Q: Which surface of the target does the binder cover?

A: A patch of strands and loops, rich in arginine and glycine, on a YtkA-like domain-containing protein from Deinococcus. The minibinder lays its third and fourth helices across it. All structures and outcomes here are computed predictions, not binding measurements.

Q: The target sequence is MKHLLLFTLLLGASALAHEIVRDGNVGALLHIEPDDDPVVGKVSATWFETRARGGRPITLTNCNCTVSVYAGSVQPHKKPVLTPKLKSEKNRLGVDLVFPAEGAYTLVLSGMPKNGATFNAFRLEWVVRAGGTGGHDH

The starting binder, our first parent, is VEELKRLIREIIRIKWENGGTPGQEKVVEFLAEATKEVVDEEHAEDFRDLLRNPSSTQEMQVMFFEIFIEEIALDPEKERLFERLLREFLRRQ

Modelled complex:
Amino acid sequence: MKHLLLFTLLLGASALAHEIVRDGNVGALLHIEPDDDPVVGKVSATWFETRARGGRPITLTNCNCTVSVYAGSVQPHKKPVLTPKLKSEKNRLGVDLVFPAEGAYTLVLSGMPKNGATFNAFRLEWVVRAGGTGGHDH
Amino acid sequence: VEELKRLIREIIRIKWENGGTPGQEKVVEFLAEATKEVVDEEHAEDFRDLLRNPSSTQEMQVMFFEIFIEEIALDPEKERLFERLLREFLRRQ
């Protein structure tokens, strides 16, 4: 009996605010309001706790960091649906997102070190599902 | 590599169970000293800062030690030394 069916079900995109991802020596945890369940058309406060070697914080002081949001998966030549400006807040990189439609999105956080920081360039991805309609569509 | 990750997860769990007591600091200093013995003081200071940081989580602390373990496992002598140090710490618990 193959285990492929079980893993296929787990590939159904879901967003977790505490999901940790990594690229080399950089790791990050995504937080997204509310309760990791963003609602279409509502502002979702979003935070990346991004750190390098030994947990040193990555912020806009030591990183040329960007975030891009894609509808569905990332593909060559595909344009992101959102490219908001990141802000630094203490130990986190923050952004407010408004998801335009129900469905899966890929959030891409990319960065390069600056000001003598020693972490390697990184690219991190999360899959987030936006749902709900804000109570006006029924 | 996977056995070392299991050992580090257990040691970090012990640190978190001893939060707010002298036992917490004993784990922090053990992990820093073990890191120094395997690599250098700069890495040891990084882990002291991580382990003492009130905004870091248990999961973040585990993740960065697992990254470290993957890096030192490229050198079998460092991997064996680190494993010996972690096992001795756990035996004394």

What does the binder mutation Asp46→Asn do?

A: Asp46, in helix 3, forms salt bridges with target Arg53 and Arg56. The variant is predicted to bind worse. Its placement is uncertain, but losing the charge probably matters in this parent.

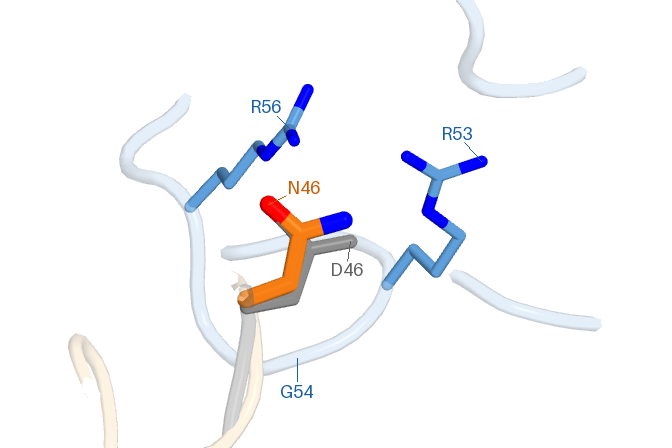
Asp46→Asn overlaid on the parent's pose near target Arg53 and Arg56, with the old side chain gray, the new orange and target residues blue. Here and below, any dashes link polar atoms that lie close in one sampled model; only those that persist from model to model count as bonds in the text.

Q: What about Glu42→Ser, Leu50→Tyr and Met60→Val together?

A: In helix 3, Glu42 pairs with target Arg53 and Leu50 lies against Gly54 and Gly55; Met60, in helix 4, meets target Ile20. The trio is predicted to be very damaging. No reliable pose emerges, and no single mutation can be blamed.

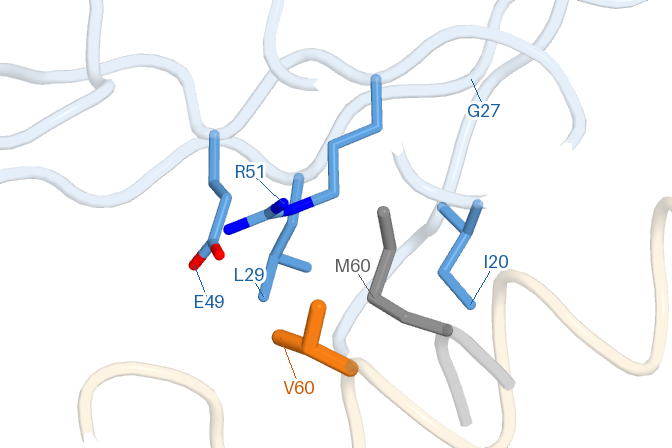
Met60→Val beside target Ile20, Leu29 and Glu49.

Q: And Met63→Asn?

A: Met63, in helix 4, rests against target Ile20 and Gly27. This trial comes out far behind in the prediction. Its contacts are unresolved, but a short polar amide likely makes a poor cover for that nonpolar spot.

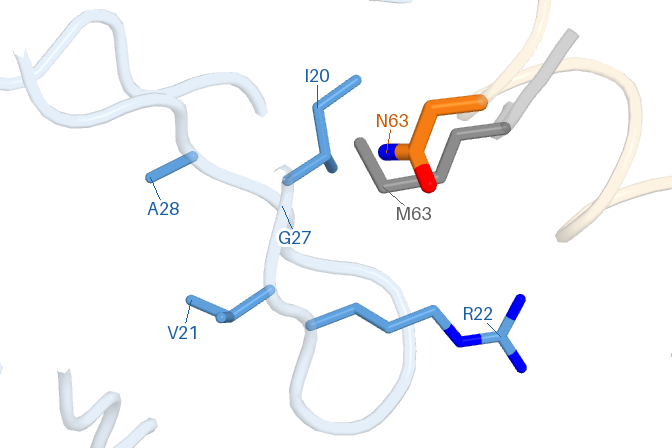
Met63→Asn near target Ile20 and Gly27.

Q: How does Glu70→Tyr fare?

A: Glu70, further along helix 4, makes a salt bridge with target Arg22. Tyrosine is predicted to destabilize the complex greatly. The binder finds no settled position, plausibly because a neutral ring cannot replace the charge pairing.

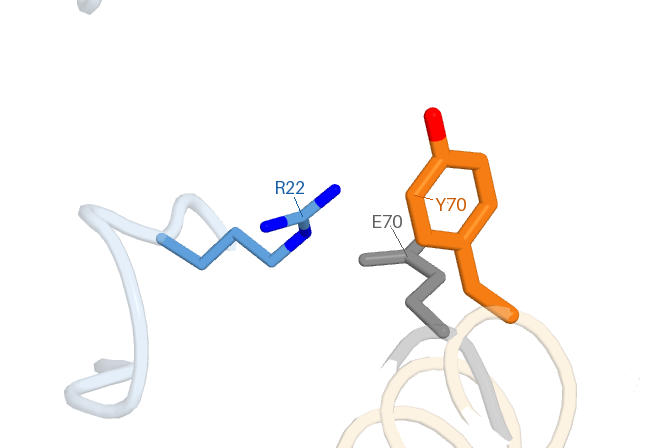
Glu70→Tyr beside target Arg22.

Q: What happens with Met60→Tyr, Met63→Phe and Phe64→Asn?

A: Both methionines touch target Ile20, while Phe64, on the same helix, covers target Gly27, Arg51, Ala52 and Gly55. The set is predicted to bind worse, with no dependable contacts to explain why. The starting design remains the parent.

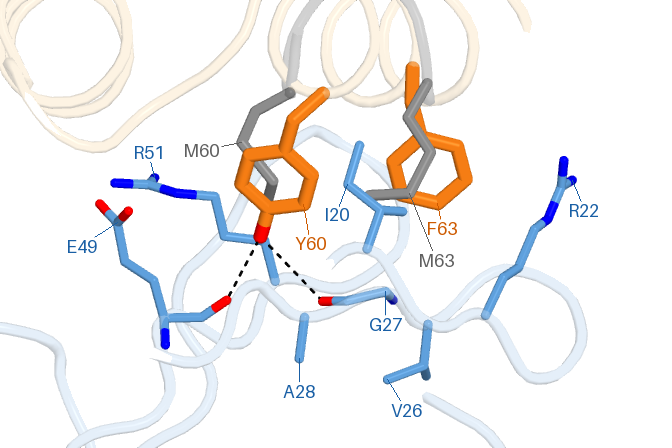
Met60→Tyr and Met63→Phe near target Ile20, Gly27 and Arg51.

Q: And His43→Ser, Asp46→Asn and Phe68→Leu?

A: His43, in helix 3, grazes target Arg53, Asp46 has its salt bridges, and Phe68, in helix 4, makes no lasting contact. The combination comes out ahead in the prediction and becomes the parent. Asn46 hydrogen-bonds to the backbone of target Gly54 and meets Gly55, Ser43 and Leu68 brush Gly54, and binder Glu71 gains a salt bridge with Arg53. Since Asn46 alone falls behind, its companions seem to matter.

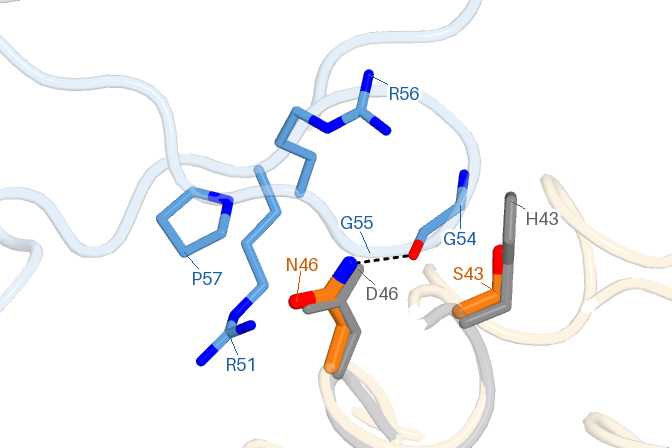
Asp46→Asn and His43→Ser near target Gly54 and Gly55, with the old binder overlaid on the new pose.

Q: What does Met60→His do from there?

A: Met60 now contacts target Leu29 and Glu49. Histidine is predicted to be advantageous and is carried forward. It keeps only the Leu29 contact, so the contacts do not explain the gain.

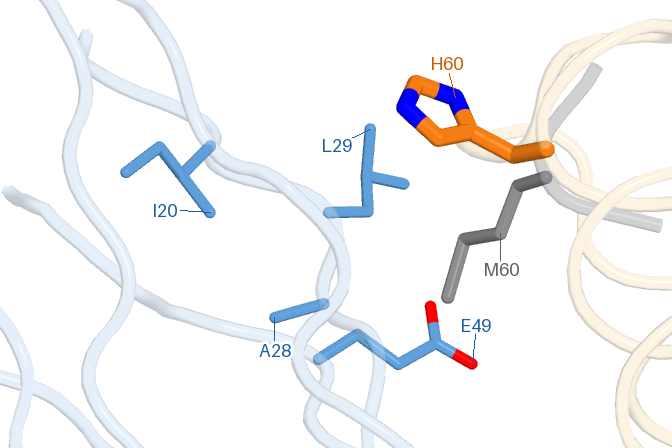
Met60→His beside target Leu29 and Glu49.

Q: And Leu50→Tyr by itself?

A: Leu50 only skims target Arg51. The prediction puts tyrosine far behind. The ring lies against target Glu49 and Arg51, and binder His60 reaches Ile20, so added contact is no guarantee of improvement. The ring may be too bulky here.

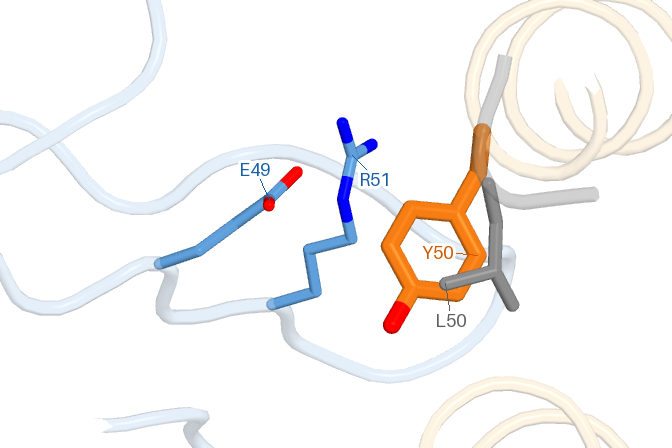
Leu50→Tyr next to target Glu49 and Arg51.

Q: What about Asp40→Trp, Asn46→Trp and Ile67→Gln?

A: Asp40, in a loop, lightly touches target Arg56, Asn46 bonds to Gly54, and Ile67, in helix 4, sits against target Arg22 and Asn25. Together they are predicted to be severely damaging. The pose is unclear; losing nonpolar packing at Ile67 is one possible cause.

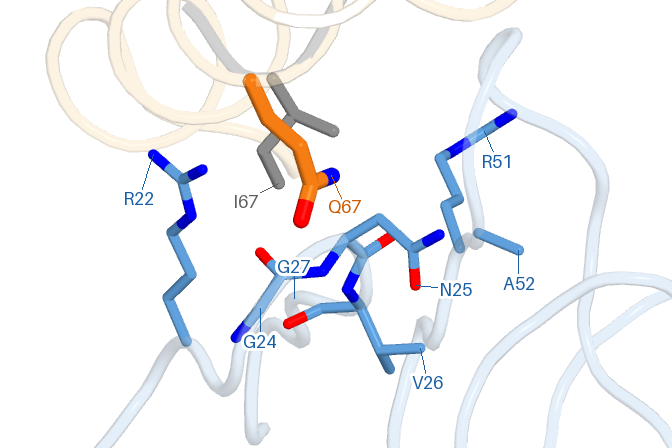
Ile67→Gln overlaid on the parent's pose near target Arg22 and Asn25.

Q: How about Phe64→Met?

A: Phe64 lies over target Gly27 and Arg51. Methionine is predicted to stabilize the complex greatly, and it joins the parent. It touches the same residues, so perhaps a flexible chain fits them more comfortably than a rigid ring.

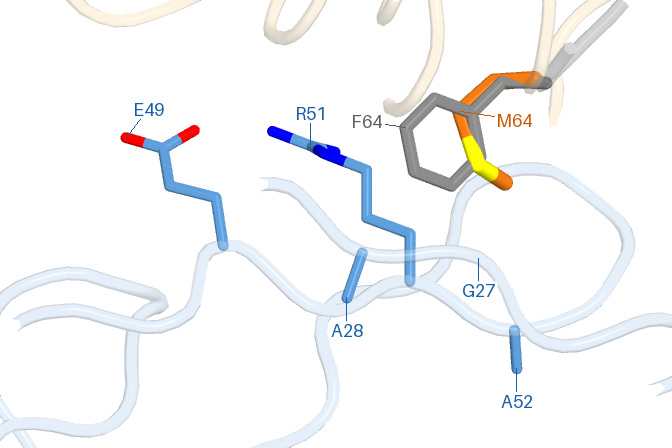
Phe64→Met against target Gly27 and Arg51.

Q: And Ser43→His, restoring the starting residue?

A: Ser43 now sits against target Gly54. The reversal is predicted to bind much worse. Histidine still meets Gly54, and binder His60 adds contact with target Glu49, so no lost contact explains it. Space beside the glycine may favor a small residue.

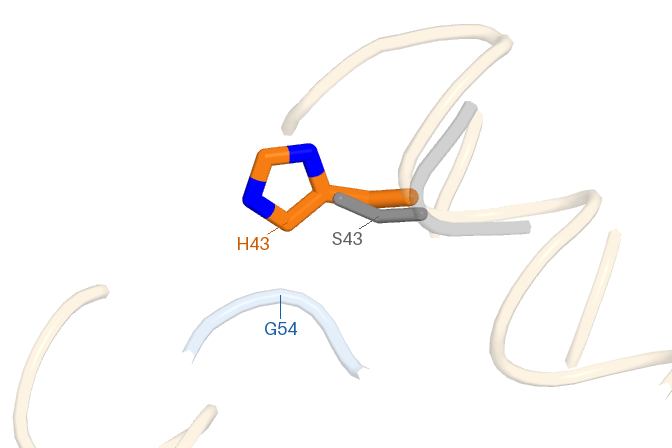
Ser43→His beside target Gly54.

Q: What comes of Asn46→Glu, Leu50→Val and Glu71→His?

A: Asn46 hydrogen-bonds with target Arg51 and Gly54, Leu50 leans on Arg51, and Glu71, in helix 4, pairs with Arg53. This trial is predicted to destabilize the complex sharply. No trustworthy arrangement results, and the loss could stem from any of those interactions.

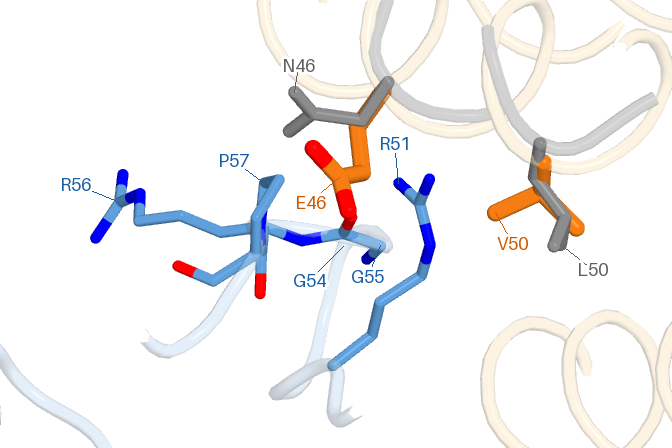
Asn46→Glu and Leu50→Val overlaid on the parent's pose near target Arg51 and Gly54.

Q: And Glu71→Tyr alone?

A: Glu71 lies along target Arg53 as well as pairing with its charge. The mutation is predicted to be highly damaging. The binder's position becomes uncertain, and as at Glu70, the likely cost is an arginine losing its acidic partner.

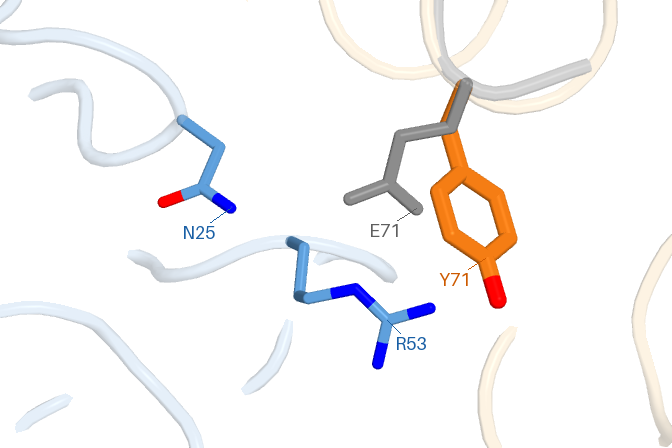
Glu71→Tyr overlaid on the parent's pose near target Asn25 and Arg53.

Q: What about Asn46→Trp, His60→Phe and Leu68→Asp?

A: Asn46 holds its hydrogen bonds, His60 touches target Leu29, and Leu68 brushes Gly54. This variant is predicted to bind better and becomes the parent. Trp46 spreads over target Gly55, Arg56 and Pro57, while Phe60 reaches target Ile20, Gly27, Ala28, Leu29, Glu49 and Arg51. Asp68 meets Arg53 and hydrogen-bonds to the Gly54 backbone. Elsewhere in the binder, Glu42 gains packing against Arg56 and Ile67 against Arg53, while Met63 leaves Gly27 and Ala28. Broader coverage may explain the gain, though no mutation is isolated.

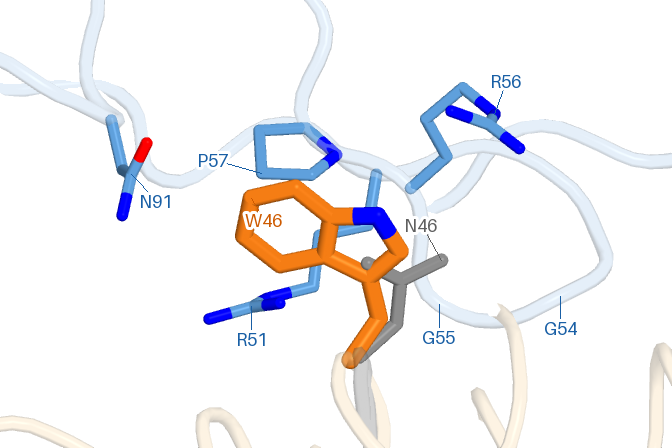
Asn46→Trp beside target Gly55, Arg56 and Pro57.

Q: How do Ser43→Thr, Phe60→His and Asp68→Leu fare?

A: Ser43 and Asp68 both contact target Gly54, and Phe60 spans the strands. The variant falls far behind in the prediction, without a well-defined pose. His60 and Leu68 both suit an earlier parent, so Trp46 may depend on their replacements, or threonine may crowd Gly54.

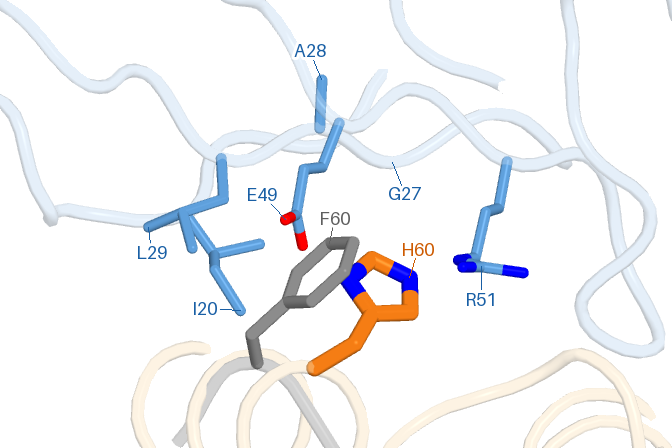
Phe60→His near target Ile20, Leu29 and Arg51.

Q: And Phe47→Asp, Phe60→Gly and Met63→Leu?

A: Phe47, in helix 3, covers target Gly54 and Gly55, Phe60 lies across the strands, and Met63 touches target Ile20, Val21 and Arg22. Much worse binding is predicted. The new contacts cannot be placed, but removing both rings probably strips away nonpolar packing.

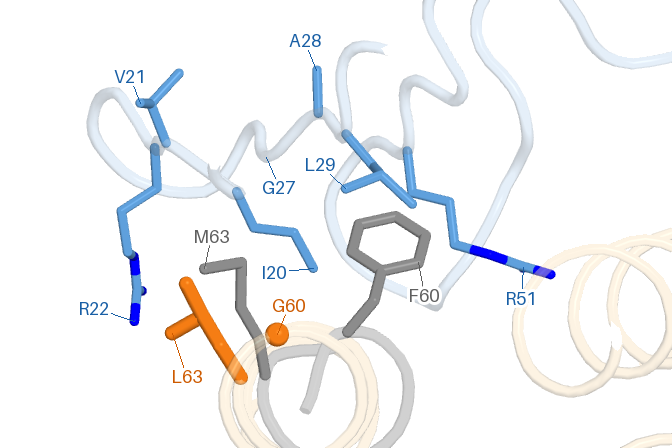
Phe60→Gly and Met63→Leu near target Ile20, Arg22 and Leu29.

Q: What about Glu42→Pro, Ser43→Asp and Met64→Arg?

A: Glu42 now pairs with target Arg56, Ser43 meets Gly54, and Met64 covers Gly27 and Arg51. The set is predicted to be very damaging and leaves the pose undetermined. Proline could disturb the helix, aspartate could crowd Gly54, or arginine could repel Arg51.

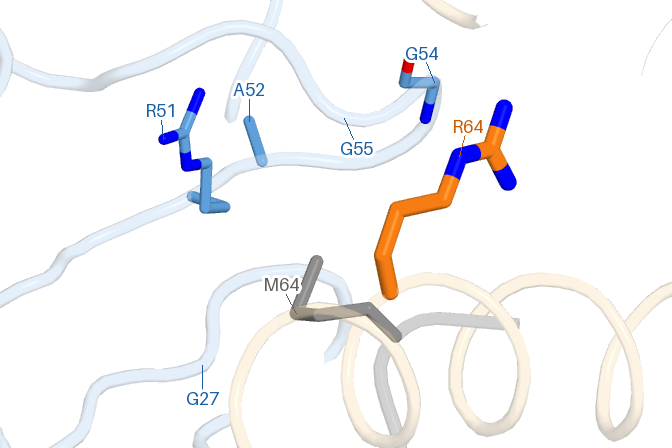
Met64→Arg near target Gly27 and Arg51.

Q: Which design is best overall?

A: The one carrying His43→Ser, Asp46→Trp, Met60→Phe, Phe64→Met and Phe68→Asp relative to the start. It comes out far ahead of that design in the prediction, with a confidently modelled interface.

Its sequence is VEELKRLIREIIRIKWENGGTPGQEKVVEFLAEATKEVVDEESAEWFRDLLRNPSSTQEFQVMMFEIDIEEIALDPEKERLFERLLREFLRRQ

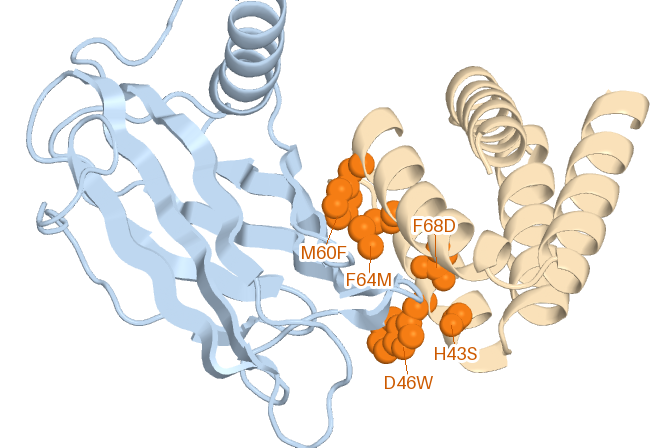
The final complex, with the target pale blue, the binder pale orange and side chains that differ from the start as orange spheres.

Q: So what does this target want from a binder?

A: The predictions favor a nonpolar face on helix 4, with Phe60, Met63, a flexible Met64 and Ile67 covering the target's strands around Ile20 and Gly27. They also favor acids facing the target's arginines: Glu70 with Arg22, Glu71 with Arg53, Glu42 with Arg56 and Asp49 with Arg51. Along target Gly54 to Pro57, they favor a small Ser43, aromatic Phe47, and Trp46 accompanied by Asp68 and Phe60.

They disfavor tyrosine at binder positions 50, 70 and 71, a short polar residue at 63, and histidine in place of Ser43. Position 46 is best judged in context, since asparagine and tryptophan each appear in variants predicted to bind better and worse.